Interviewer: The target is the sulfur carrier protein ThiS from Jeotgalibacillus: MKLMINGETVDVPDNISVVEELLHHYELKDRVVMVELNKEVIDHADHKTQTIGENDRLQLVQFVGGG

The starting design is an 86-residue minibinder: MLEEIRKEIKELVEKIRKKKISLKEIKEEVRRNFDRLEAEGFDLDNEEYVRLLLALSAIFFYAEKSKEVNEEFIERVDRMARVNLR

Where do they meet?

Designer: Mainly the binder's third and fourth helices cover the target's strand residues Met34, Glu36 and Val61, loop residues Val32, Val41, Asp43 and Phe63, and helical His44. The structures and binding effects are a model's presumably sensible guesses, not measurements. Each mutant is compared with the baseline, the best design so far.

Interviewer: What about S57T and N84Y? Ser57 grazes target Val61 and Phe63, and Asn84 grazes target Val41.

Designer: This is a better predicted binder and becomes the baseline. Thr57 sits against target Val61 and Phe63, and Tyr84 covers target Met34 and Val41. Both probably bury more nonpolar surface, though neither gets separate credit.

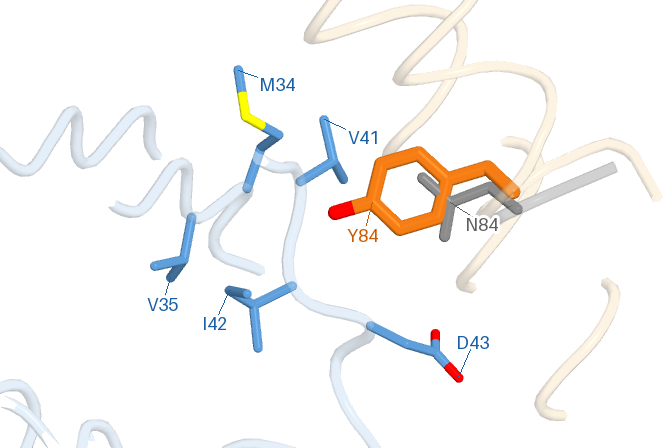
N84Y near target Met34 and Val41, with the old side chain gray, the new orange and target residues blue. Throughout, dashed lines are the polar contacts of just the one model drawn; the text goes by what most predictions agree on, which may be fewer bonds.

Interviewer: And F42Y, E47D and L53I? Phe42 and Leu53 touch target Phe63, while Glu47 meets target His44.

Designer: They make a better predicted binder, so all three join the baseline. Those contacts persist, and hydrogen bonds form from Tyr42 to the target's Gly66 backbone and from Asp47 to target His44, plausibly securing both edges of the site.

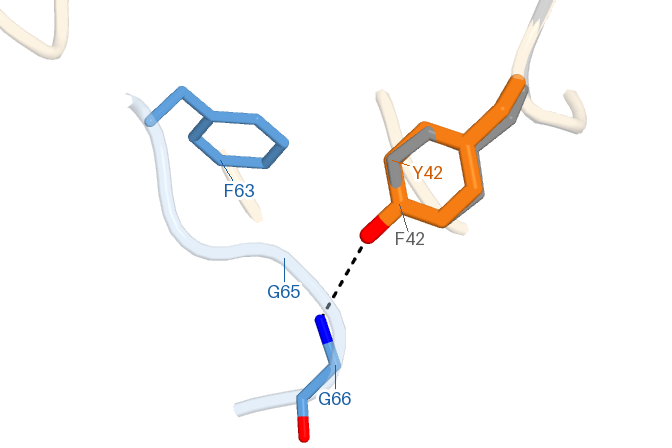
F42Y beside target Phe63, Gly65 and Gly66.

Interviewer: Take R6K, I21V and R51K. Only Arg51, on helix three, contacts the target, forming a salt bridge with its Asp43 and touching its His44.

Designer: The mutant is a poorer predicted binder. Lys51 keeps the charge but loses the bridge, perhaps because it lacks arginine's reach and forked tip.

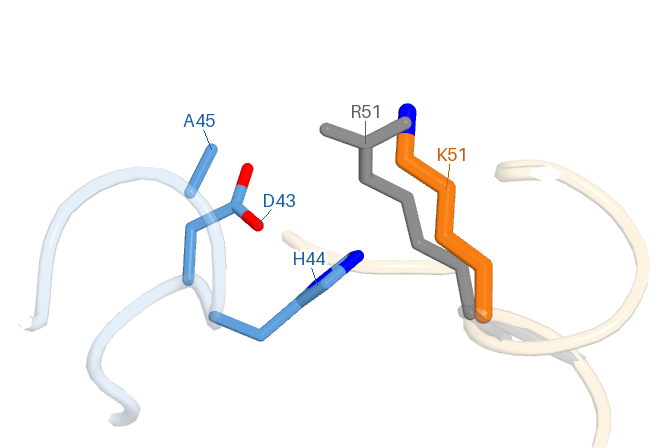
R51K beside target Asp43 and His44.

Interviewer: Suppose R51K comes with E38A and A58F. Glu38 has no steady target contact, and Ala58 touches target Met34.

Designer: That gives a poorer predicted binder too. Phe58 spreads over target Met34, Glu36 and Val41, but the bridge to target Asp43 is gone, which may outweigh the added packing.

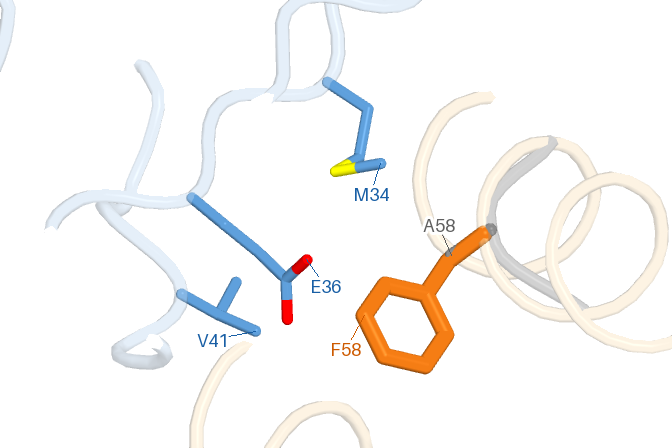
A58F beside target Met34, Glu36 and Val41.

Interviewer: How about F34L, D47Y, I53H and L54V? Phe34 and Ile53 touch target Phe63, Asp47 bonds to target His44, and Leu54 covers target Val32, Val33 and Met34.

Designer: It is a far poorer predicted binder. Tyr47 loses the hydrogen bond, His53 shifts to target Val32, and Val54 misses target Val33. Smaller or more polar side chains probably loosen the hydrophobic center.

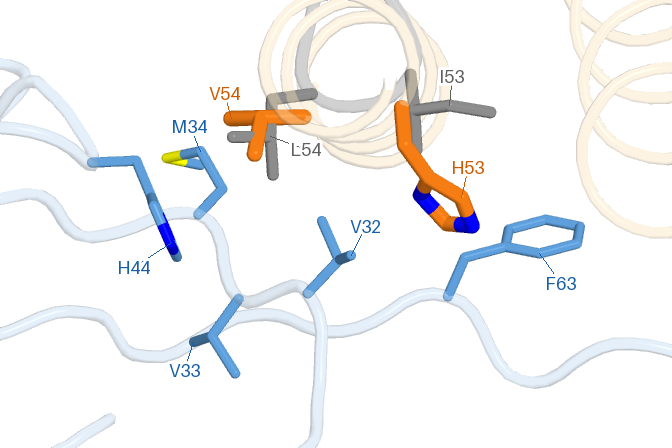
L54V and I53H near target Val32, Val33, Met34 and Phe63.

Interviewer: What of R51H, R76Y and M80Q? Arg51 and Arg76 pair with target Asp43 and Glu36, and Met80 brushes target Val41.

Designer: The result is a much poorer predicted binder that cannot be placed reliably on the target. Its contacts are unknown, but removing two salt-bridging arginines is a plausible cause.

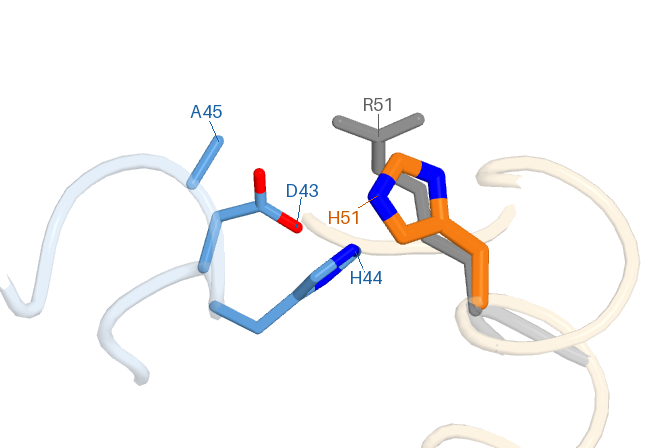
R51H, overlaid on the baseline's pose, near target Asp43 and His44.

Interviewer: Consider L23P, R31K, R51K and D78E. Only Arg51 has steady target partners, Asp43 and His44.

Designer: Predicted binding is poorer. Lys51 hardly reaches target Asp43, which again suggests the bridge matters, although proline could also disturb helix two.

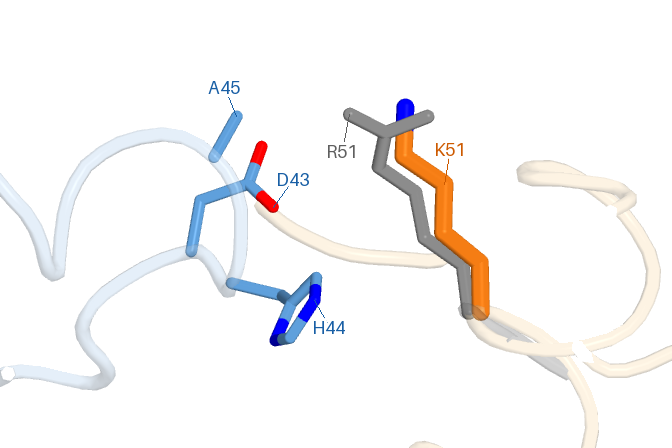
R51K near target Asp43, His44 and Ala45.

Interviewer: And F34Y, Y42F, V83N and Y84F? Phe34 and Tyr42 touch target Phe63, Val83 meets target Val41 and Asp43, and Tyr84 covers target Met34 and Val41.

Designer: Together they yield a poorer predicted binder. Asn83 bonds to the target's Val41 backbone, but Phe42 loses both the packing and the bond to target Gly66. Releasing that loop may be the cost.

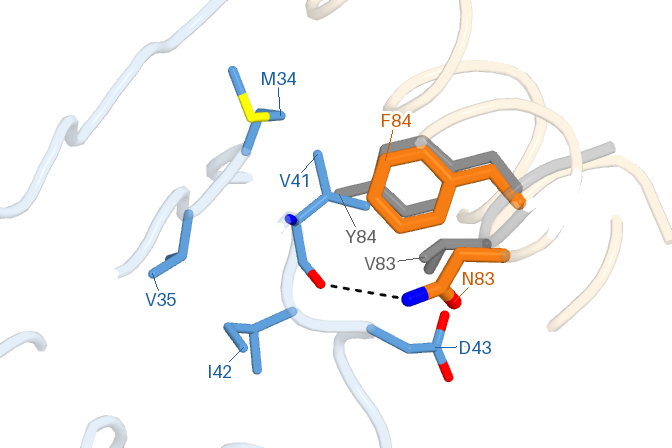
Y84F and V83N near target Met34, Val41 and Asp43.

Interviewer: What happens with D35G, A58F and E72D? Only Ala58 has a steady contact, with target Met34.

Designer: Predicted binding is about level, so the baseline stays. Phe58 adds target Glu36 and Val41, while Tyr62 leaves target Met34 and Arg79 loses its bond to the target's Lys39 backbone. Gains and losses may cancel.

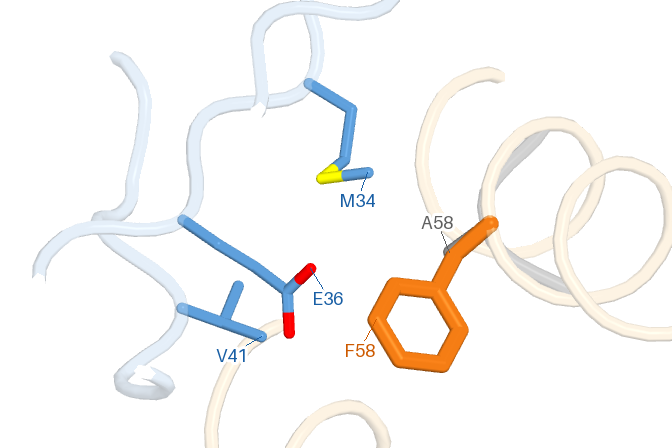
A58F near target Met34, Glu36 and Val41.

Interviewer: And A58F with Y62L? Both old residues touch target Met34, and Tyr62 hydrogen-bonds to target Glu36.

Designer: This pair makes a poorer predicted binder. Phe58 meets target Met34 and Glu36, but Leu62 has no lasting contact, probably because it lacks tyrosine's length and hydroxyl.

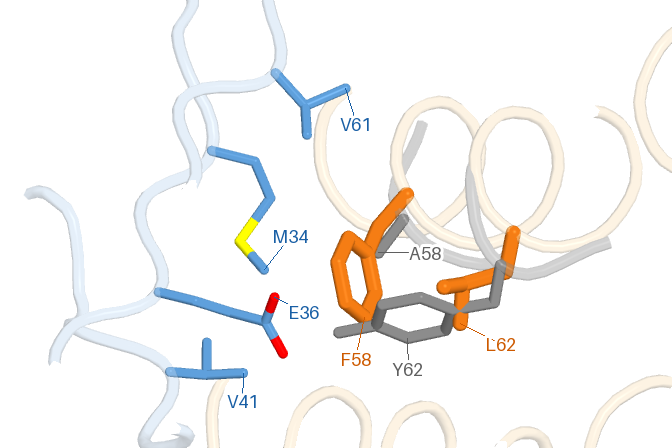
A58F and Y62L near target Met34 and Glu36.

Interviewer: Take F34L, L44F, F61Y and Y84F. On the target, Phe34 touches Phe63, Leu44 touches Val32, Phe61 meets Gln59 and Val61, and Tyr84 covers Met34 and Val41.

Designer: It is a comparable predicted binder and is not kept. Tyr61 hydrogen-bonds to target Gln59, and the others retain their partners, so these swaps seem tolerated together.

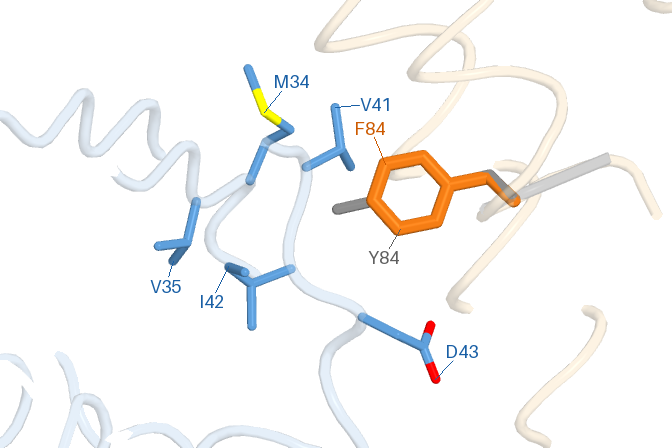
Y84F beside target Met34 and Val41.

Interviewer: What about L44M, V50Y, L54I and M80Y? Leu44 and Leu54 share target Val32, Val50 meets target His44, and Met80 grazes target Val41.

Designer: Predicted binding is far poorer. Tyr50 bonds to the target's Val33 backbone and Tyr80 to target Glu36, yet binder residues 42, 47 and 58 lose packing. The large rings may displace their neighbors, though the contacts hardly explain so large a drop.

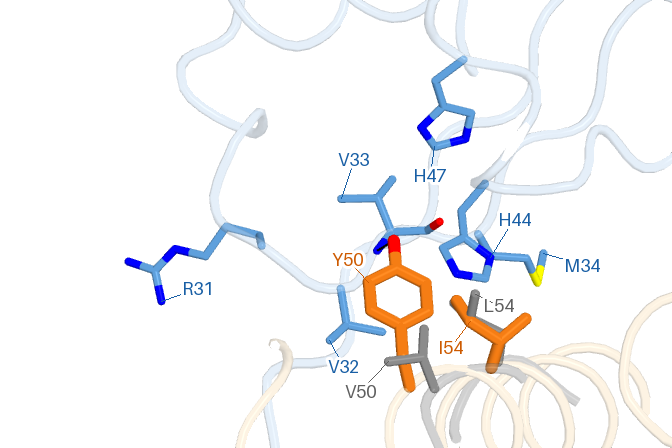
L54I and V50Y near target Val32, Val33, Met34 and His44.

Interviewer: And A58Y with Y62K, where alanine touches target Met34 and tyrosine bonds to target Glu36?

Designer: That mutant is a poorer predicted binder, although Tyr58 hydrogen-bonds to target Glu36 and Lys62 forms a salt bridge with it. Losing the ring at 62 may hurt, as may Arg76 approaching the like-charged target Lys39.

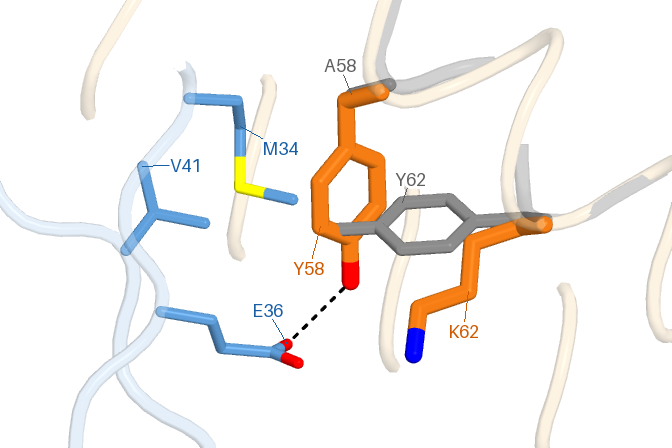
A58Y and Y62K near target Met34, Glu36 and Val41.

Interviewer: Consider R31Q, D47E, R51K and F61M. Arg31 has no steady target partner, Asp47 holds target His44, Arg51 bridges to target Asp43, and Phe61 covers target Gln59 and Val61.

Designer: A far poorer predicted binder results. Gln31 reaches target Phe63 and Gly66, but Tyr42 and Ile53 leave that ring. Met61 trades target Gln59 for Met34, and Lys51 lacks the bridge. Disturbed packing probably compounds that loss.

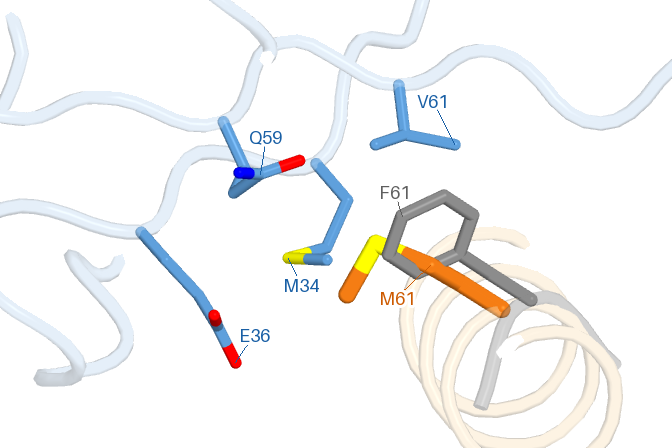
F61M near target Met34, Gln59 and Val61.

Interviewer: How do L44Y, E48R, Y62L and F73I fare? Leu44 touches target Val32, Tyr62 meets target Met34 and Glu36, and the others lack steady target contacts.

Designer: They make a much poorer predicted binder. Tyr44 keeps its partner, while Leu62 again loses both. The contacts don't explain the steeper fall; the edits at 48 and 73 might affect the binder's own fold.

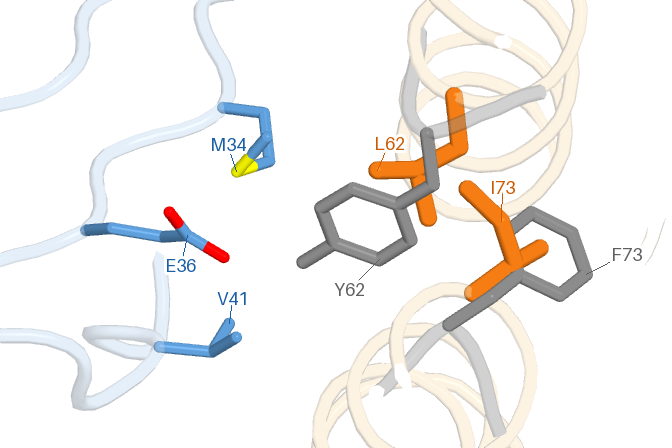
Y62L and F73I with target Met34, Glu36 and Val41.

Interviewer: And S22T, L44F, Y49M and A58F? Leu44 touches target Val32, Ala58 touches target Met34, and the others have no steady target partner.

Designer: This is a better predicted binder and the new baseline. Phe44 spans target Val32 and Phe63, Phe58 covers target Met34, Glu36 and Val41, and Met80 settles against target Val41. Fuller packing with the salt bridges intact may explain it, but both phenylalanines also appear separately in mutants without a gain, so no edit earns sole credit.

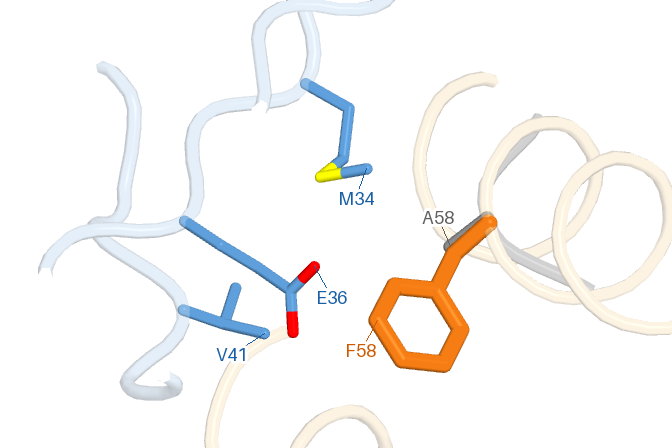
A58F with target Met34, Glu36 and Val41.

Interviewer: Which design is best overall?

Designer: That one, a far better predicted binder than the start. It carries S22T, F42Y, L44F, E47D, Y49M, L53I, S57T, A58F and N84Y: MLEEIRKEIKELVEKIRKKKITLKEIKEEVRRNFDRLEAEGYDFDNDEMVRLILALTFIFFYAEKSKEVNEEFIERVDRMARVYLR

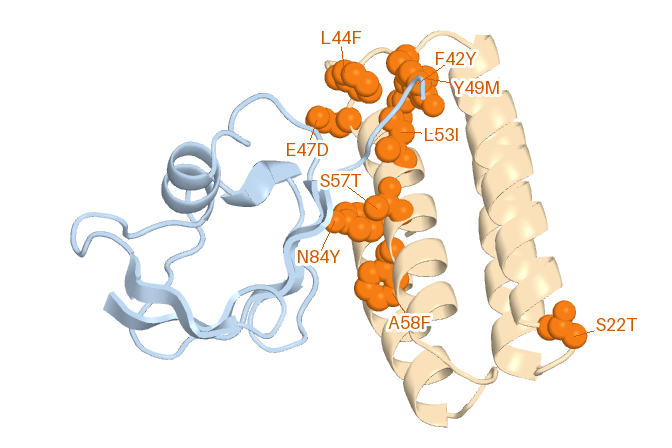
The final complex, with the target pale blue, the binder pale orange and changed side chains as orange spheres.

Interviewer: What does this target want from a binder?

Designer: The predictions favor a hydrophobic center ringed by polar anchors. Binder Leu54, Thr57 and rings at 58, 61 and 84 cover the target's strands and its Val41, while Phe34, Tyr42, Phe44 and Ile53 surround target Phe63. Around these, they favor Arg51 for target Asp43, Tyr62 and Arg76 for target Glu36, and Asp47 for target His44.

Although edits always come in groups, every mutant replacing Arg51 or Tyr62 is a poorer predicted binder, even with lysine there. The predictions also caution against combining smaller or polar residues at 53 and 54, or tyrosines at 50 and 80. Added bulk seems useful only when the anchors survive.